# Reshaping a nanobody against a histidine kinase domain

Our target was a signal transduction histidine kinase dimerisation/phosphoacceptor domain-containing protein from Planctomycetaceae: MNHEQDSTPSCAEDRRKQLRQLQHDIKTHLGIITMGLHALEGARNEPETFDEIIKMINTSGAEPLKEIVSEILKIACSD

We started from this nanobody: QVQLQESGGGLVQAGGSLRLSCAASGNTDAIENVGWYRQAPGKEREFVAAIIIGDDTYYADSVKGRFTISRDNAKNTVYLQMNSLKPEDTAVYYCASYNEEYWGQGTQVTVSS

Computed backbone of the complex, before any changes:
């Protein structure tokens, strides 16, 4: 008798769920960076707007994205 | 696939108001990060307003205090309320989703003096 269905780790399902959420979060914060870069092209002569968009890129785009990268290394399962 | 449709443009006298809509279809996250941009003939496209995840909003200096961006998640739609319109607000207005490839076709706003 084989136990292949009995040995399927539930941790793999949890890992897939975590990866799908991380993928979404990556797309969200990368999208903020991309939008911010487009906005900077149009704000060359508006220094206060330019500075606000730089802040958005950093605090809502890049910084959360760095945190997500750090969380990827913590996706581990006991097998 | 995200699809965007702008509406609500038109001709208005200076001092008037318009509300633009950016209706998204295709997926449920399409309006998490939305920007409005505008382009007048012979000029570069410029940033107008953005709303991002968490409801933070950003405005170009030239529209701050006059324009308001908002989101209705139930209708999968972002709005740009434009008050105290000036002739220099005349442009084609575009919305964009957080993927840069998802731009609308634009809606014309014309403000007469």

The site was mostly helical, with the target's Ile32, Met35, Ala39 and Met56 forming a hydrophobic patch, flanked by polar residues such as His24, Thr28, His38 and Glu52. The nanobody met it with both loops and framework. Numbering runs sequentially along each chain, without an antibody scheme. All structures and binding effects here were computed, not measured, and may be mistaken.

Each variant was built on, and compared with, the best design so far, which we'll call the parent. Mutations always refer to the binder.

## Glu32Trp

Let's begin in CDR1, where Glu32 hydrogen-bonded to the target's His24 and Thr28. With tryptophan there, computed binding went down. The ring rested against His24, but the hydrogen bonds disappeared, as did the salt bridge from binder Glu44 to target Arg44. A bulky aromatic probably suited this polar edge poorly.

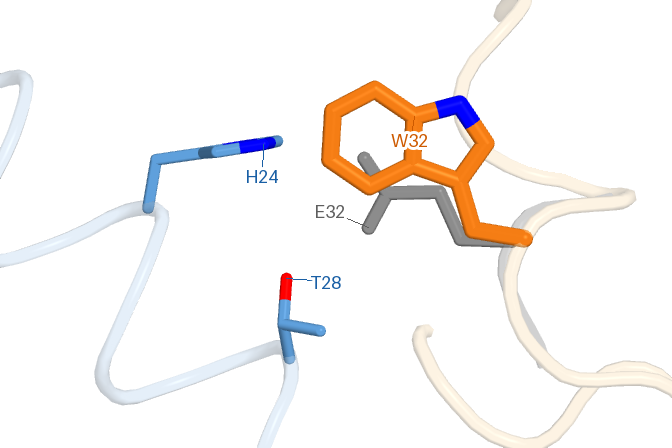
Glu32Trp beside target His24 and Thr28, with the old side chain gray, the new one orange and target residues blue. Here and below, any dashes link polar atoms that lie close in one sampled model; only those that persist from model to model count as bonds in the text.

## Tyr59Met + Tyr98Arg

Tyr59, in CDR2, only grazed the target's Thr49 and Glu52, while Tyr98, in CDR3, lay against its Gly31 and Met35. The pair was predicted to impair binding. Position 59 stayed peripheral. Arg98 kept target Met35 and hydrogen-bonded to His38 but left Gly31, and binder Tyr37 lost its packing on His38. Perhaps a flexible, charged chain covered the helix less well than a ring.

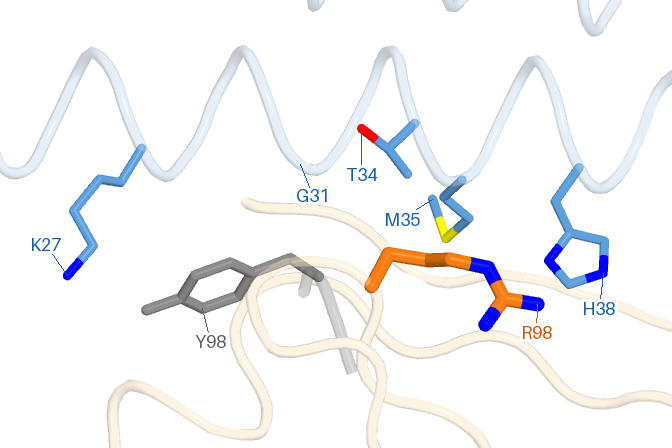
Tyr98Arg with target Lys27, Gly31, Thr34, Met35 and His38.

## Asn33Tyr

Asn33, in CDR1, hydrogen-bonded to the backbone of target Thr28 and touched Ile32 and Met35. The predicted effect of tyrosine was strongly negative. No reliable binding arrangement emerged, so we had no contacts to interpret. A small amide so near the target's backbone may have occupied a space ill suited to a ring.

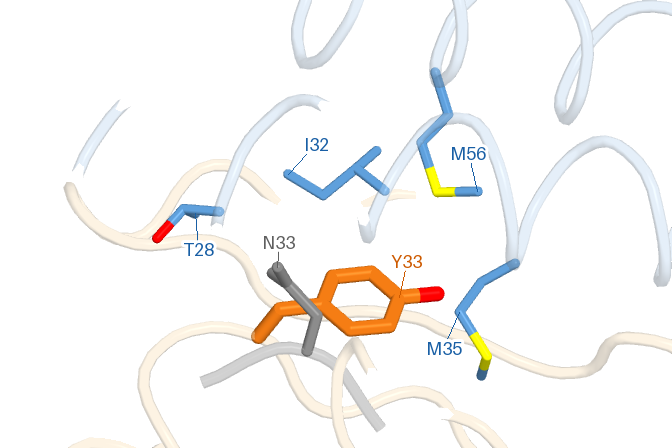
Asn33Tyr with target Thr28, Ile32, Met35 and Met56.

## Asp29Ser + Tyr59Phe

Asp29, in CDR1, touched and hydrogen-bonded to target His24, and Tyr59 sat at the fringe near target Thr49 and Glu52. Together these mutations were predicted to improve binding, and the variant became the parent. Ser29 only brushed His24 and Phe59 remained marginal, but binder Asn99 gained a hydrogen bond to target Thr28. The benefit may have been indirect, and we couldn't assign it to either mutation.

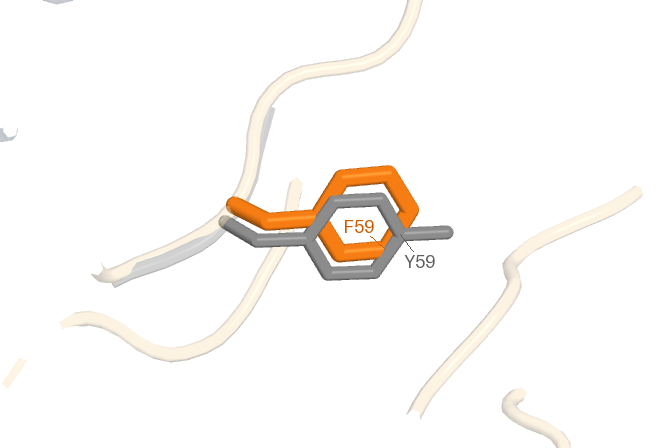
Tyr59Phe, with no target residue close enough to be drawn.

## Tyr98Leu

In this parent, Tyr98 spread across the target's Gly31, Thr34, Met35 and His38, also hydrogen-bonding to His38. Leucine was expected to hurt badly. It reached only Gly31 and Met35. Binder Tyr37 lost its hydrogen bond to the Met35 backbone, and the salt bridge to target Arg44 broke. Hydrophobicity alone seemed insufficient: a broad, flat ring could span this stretch of helix, especially where glycine left it open.

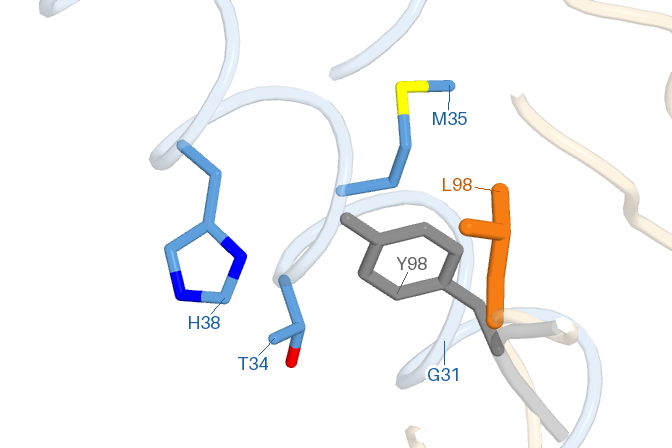
Tyr98Leu with target Gly31, Thr34, Met35 and His38.

## Glu32Asp + Phe59Tyr

This variant shortened Glu32, still hydrogen-bonded to target His24 and Thr28, and restored the hydroxyl at the peripheral position 59. Computed binding hardly moved, and we kept the parent. Asp32 made only a glancing contact with His24, while the backbone of Tyr59 hydrogen-bonded to target Thr49. Either the changes offset each other, or the glutamate's bonds mattered less than the tryptophan variant had suggested.

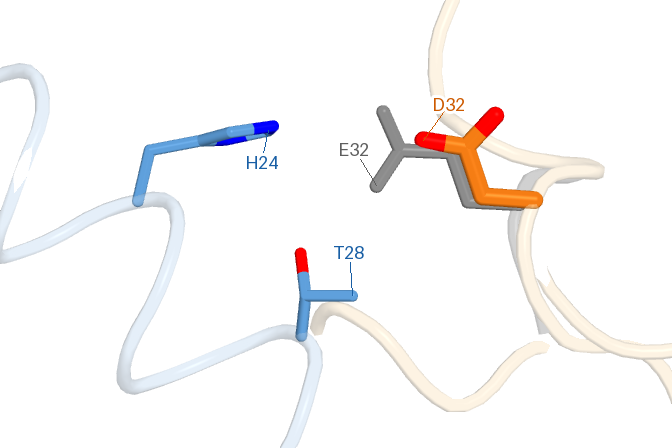
Glu32Asp with target His24 and Thr28.

## Asn33Tyr + Ala50Met

Asn33 held the backbone of target Thr28 and touched Ile32, while Ala50, in CDR2, scarcely reached target Met35. Enlarging both was predicted to destabilize the complex severely. Tyr33 leaned on the target's Thr28 and Ile32, and Met50 on its Met35 and Met56. However, binder positions 33, 32 and 37 lost their hydrogen bonds to Thr28, His24 and the Met35 backbone, respectively. Crowding was a plausible cause, though Asn33Tyr had already fared very poorly alone.

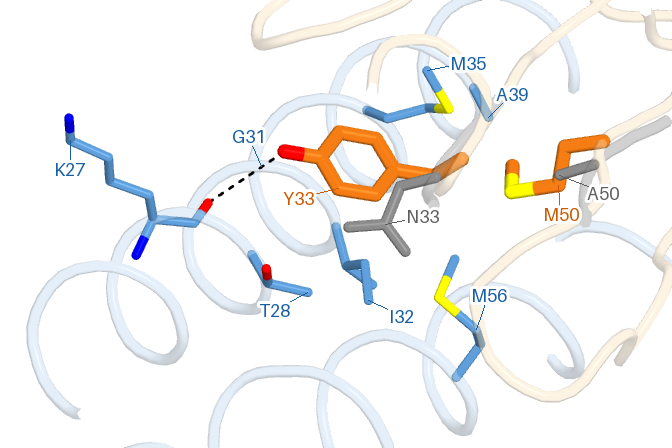
Asn33Tyr + Ala50Met with target Thr28, Ile32, Met35, Met56 and their neighbours.

## Ala50Pro + Tyr58Phe

Ala50 lay just at the edge of target Met35, and Tyr58, also in CDR2, rested on target Met56. Here the predicted effect was negative. Pro50 met Met35, and Phe58 spread over the target's Thr49, Glu52, Ile53 and Met56. Meanwhile binder Phe47 left Thr49, and binder Lys64 lost its salt bridge to Glu52. The new packing may have displaced useful contacts, or proline may have strained its strand.

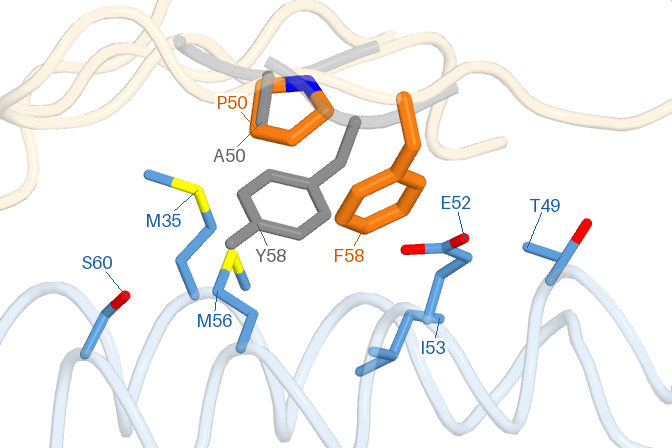
Ala50Pro + Tyr58Phe with target Met35, Thr49, Glu52, Ile53 and Met56.

## Ile52Phe

Now to the middle of the patch, where Ile52 of CDR2 touched the target's Ile32, Met35 and Met56. Phenylalanine lowered computed binding. It kept those partners, but the nanobody shifted, losing the Tyr37 hydrogen bond to the target's Met35 backbone and the salt bridge to its Arg44. The ring apparently needed more room than the original arrangement offered.

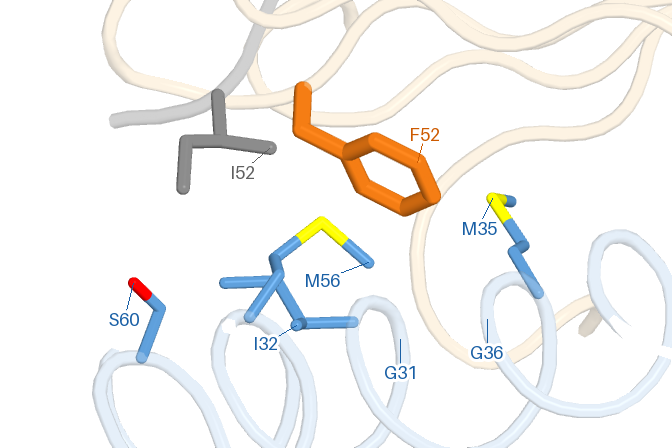
Ile52Phe among target Ile32, Met35, Met56 and nearby residues.

## Ile52Ser + Glu101Pro

This variant replaced the same isoleucine along with Glu101, a CDR3 residue that skimmed target Thr34 and His38. Computed binding fell sharply. Ser52 touched only target Met35, and Pro101 had no lasting contact. The nanobody again moved and lost the same hydrogen bond and salt bridge. A small polar residue probably covered the hydrophobic patch poorly, although proline could also have distorted CDR3.

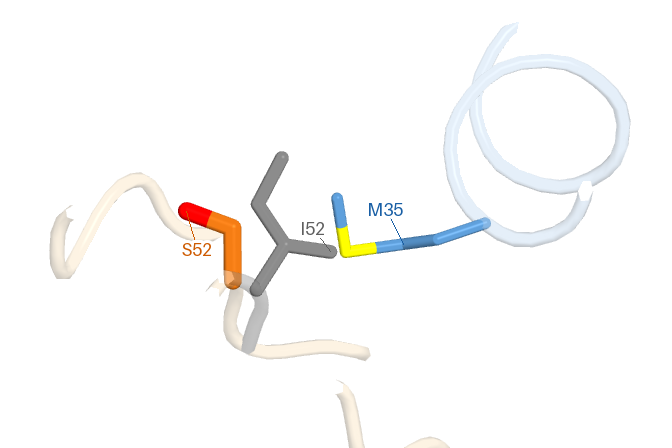
Ile52Ser near target Met35, with the old binder laid onto the new pose.

## Ile52Val + Ile53Val

Next, Ile52 on the hydrophobic patch and Ile53 against target Thr28 each lost a carbon. Computed binding went up, and we carried both valines forward. Val52 retained only target Ile32, and Val53 stayed on Thr28. Binder Tyr58, however, gained packing on the target's Glu52 and Lys55 and a hydrogen bond to Ser60, while binder Asp61 no longer sat close to the like-charged target Glu46. Some contacts with target Thr49 were lost. Trimming the pair may have let CDR2 settle more comfortably while staying hydrophobic.

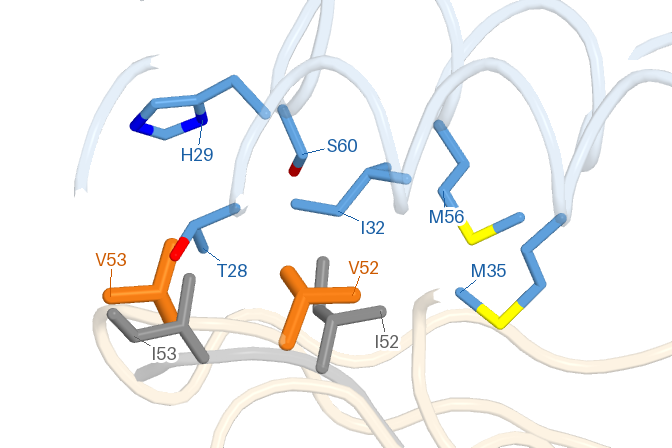
Ile52Val + Ile53Val with target Thr28, Ile32, Met35, Met56 and their neighbours.

## Gly35Leu + Val53Met

The binder's Gly35, in CDR1, had little contact with the target's Met35, and Val53 sat on target Thr28. Enlarging both left predicted binding essentially unchanged, so the parent stayed. Leu35 packed against Met35, Met53 extended to target His29, and binder Val52 reached target Met56. There seemed to be room here, but filling it brought no evident gain.

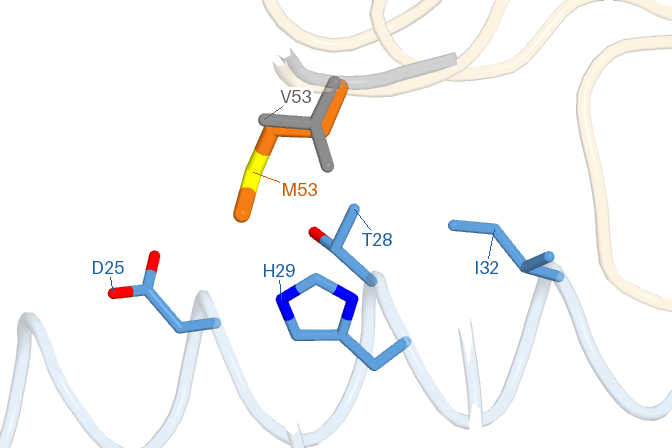
Val53Met with target Asp25, Thr28, His29 and Ile32.

## Asn33Val + Tyr58Thr

Asn33 still bonded to the backbone of target Thr28. Tyr58 now lay along the target's Glu52, Lys55, Met56 and Ser60, hydrogen-bonding to the last. The double mutation was predicted to impair binding greatly. Val33 touched target Thr28 and Ile32 without the hydrogen bond, and Thr58 kept only Met56. The binder's Tyr37 and Phe47 also lost packing. Either the missing amide or the missing ring could have been responsible.

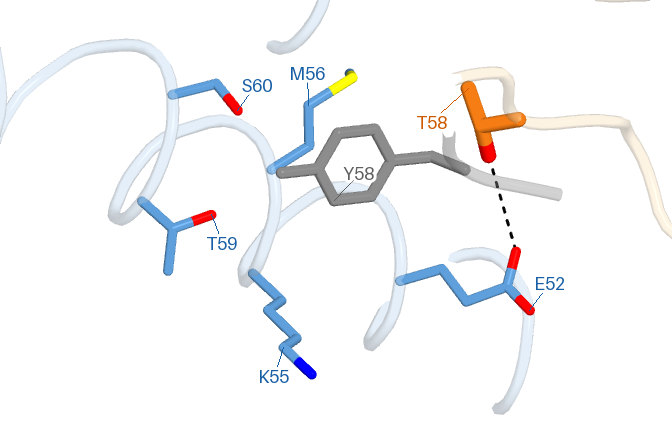
Tyr58Thr with target Glu52, Lys55, Met56, Thr59 and Ser60.

## Tyr98Phe

Back in CDR3, Tyr98 packed only against target Gly31 in the current parent. Removing its hydroxyl was predicted to stabilize the complex, and this variant became the parent. Phe98 covered the target's Gly31, Thr34, Met35 and His38, and binder Glu100 gained a salt bridge to target Lys27. With no hydroxyl to accommodate, the ring probably lay more snugly on the helix while keeping the breadth that leucine lacked.

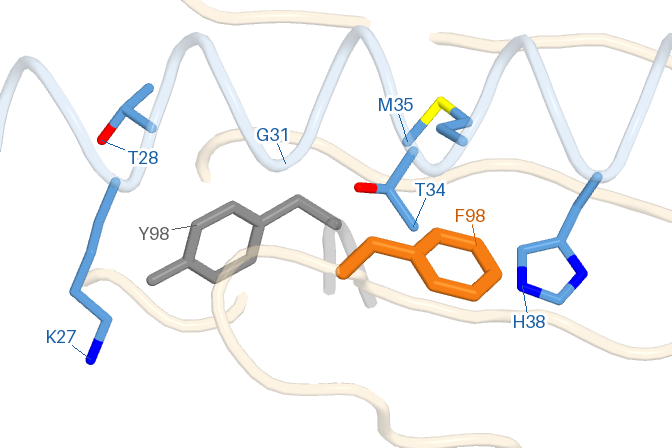
Tyr98Phe with target Lys27, Gly31, Thr34, Met35 and His38.

## Asp56Val + Glu101Ser

These acidic residues were both peripheral, Asp56 of CDR2 near target Ser60 and Glu101 near target His38. Replacing them was expected to hurt. Val56 remained marginal, and Ser101 made no consistent contact. Binder Tyr37 lost its hold on the target's His38 and Met35 backbone, and Phe98 left target Thr34. The mutated residues' own contacts didn't explain this.

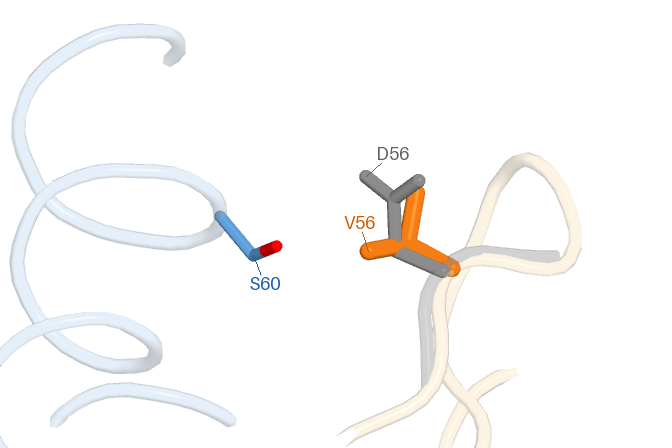
Asp56Val near target Ser60.

## Glu32Tyr + Val52Ala

Glu32 hydrogen-bonded to the target's His24 and Thr28, and Val52 touched its Ile32. With both replaced, computed binding dropped steeply. Tyr32 lay against His24 without those bonds, much as tryptophan had. Ala52 still reached Ile32, though with less hydrophobic surface to offer. An aromatic at the polar edge and an underfilled centre may both have contributed.

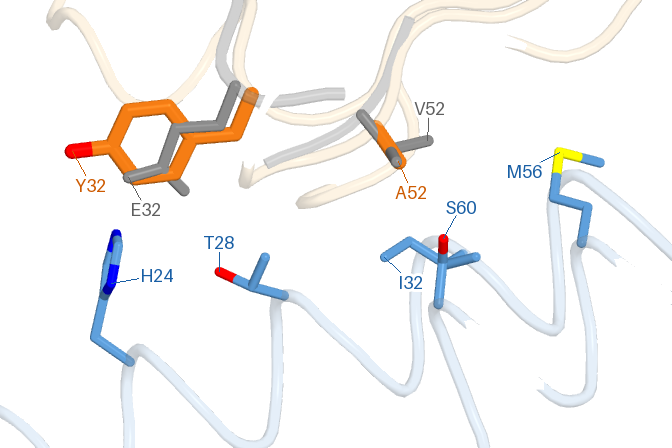
Glu32Tyr + Val52Ala with target His24, Thr28, Ile32 and Met56.

## Ala50Leu + Asp56Val

Ala50 only brushed the target's Met35 and Met56, and Asp56 its Ser60. The predicted effect was large and negative. Leu50 packed against both methionines, while Val56 had no persistent partner. Binder Tyr58 lost target Lys55 and its hydrogen bond to Ser60, and binder Asp61 again approached target Glu46. Leucine may have wedged the surfaces apart, though the valine could have shared the blame.

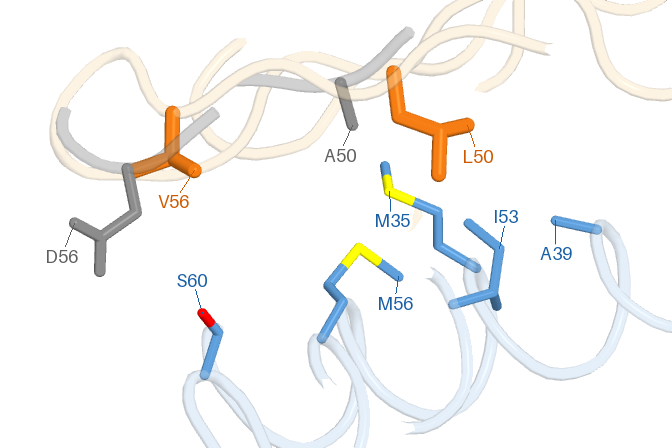
Ala50Leu + Asp56Val with target Met35, Ala39, Ile53, Met56 and Ser60.

## Val52Tyr

Here Val52, resting on target Ile32, was mutated alone. Tyrosine was predicted to destabilize the complex drastically, and no trustworthy docked structure resulted. Taken with the phenylalanine variant, this suggested that the space was too tight for an aromatic ring.

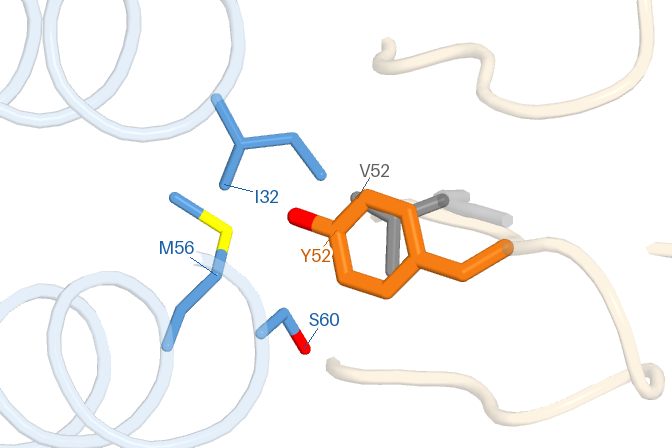
Val52Tyr with target Ile32, Met56 and Ser60.

## Gly35Glu + Phe98Asp

Binder Gly35 lay at the margin of target Met35, and Phe98 covered the target's Gly31, Thr34, Met35 and His38. Making both acidic brought computed binding down. Glu35 touched Met35, and Asp98 kept only Gly31 and Met35. Binder Tyr37 lost its hydrogen bond to the target backbone, and binder Glu100 its salt bridge to Lys27. Losing the ring and placing charges against methionine were both plausible costs.

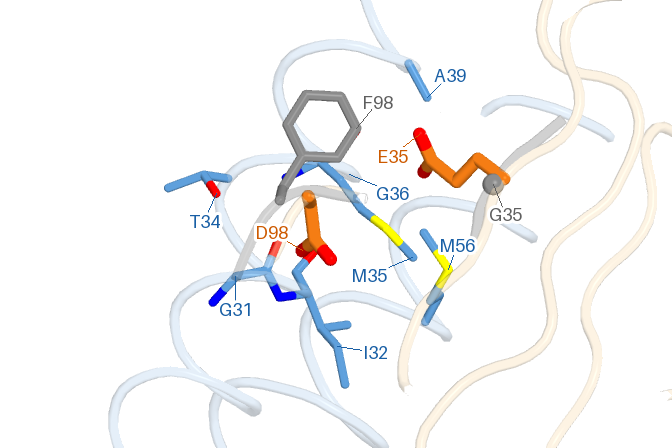
Gly35Glu + Phe98Asp with target Gly31, Thr34, Met35 and surrounding residues.

## What this target wants from a binder

The best design carried Asp29Ser + Ile52Val + Ile53Val + Tyr59Phe + Tyr98Phe. It was predicted to bind far better than the start, with a confidently modelled interface.

Here is its sequence: QVQLQESGGGLVQAGGSLRLSCAASGNTSAIENVGWYRQAPGKEREFVAAIVVGDDTYFADSVKGRFTISRDNAKNTVYLQMNSLKPEDTAVYYCASFNEEYWGQGTQVTVSS

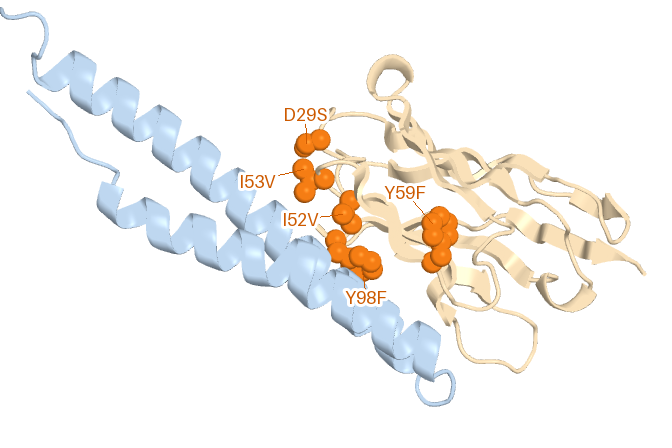
The final complex, with the target pale blue, the binder pale orange and the side chains that differ from the start as orange spheres.

The predictions favored a flat aromatic at binder position 98, preferably phenylalanine, across the target's Gly31, Thr34, Met35 and His38. Against target Ile32, they favored a compact, branched hydrophobe at binder position 52, with valine doing best when paired with Val53. They also supported keeping the binder's Asn33 at the target's Thr28 backbone and Tyr58 along its Glu52 to Ser60 stretch, although Tyr58 was never mutated alone.

Around this core, the binder's Tyr37 held the target's Met35 backbone, His38 and Ala39, and its Phe47 covered Ala39 and Ile53. Binder Glu32 hydrogen-bonded to target His24 and Thr28, and binder Glu44, Lys64 and Glu100 paired with target Arg44, Glu52 and Lys27, respectively. Of these binder residues, only Glu32 was varied.

The predictions argued against aromatics at binder positions 32, 33 and 52, and against giving up the ring at 98. Enlarging Ala50, shrinking position 52 below valine and replacing Asp56 with valine also fared poorly, though only ever alongside other mutations. Overall, they favored small refinements of shape that kept the surrounding contacts largely intact, while added bulk often gained local packing at the expense of bonds elsewhere.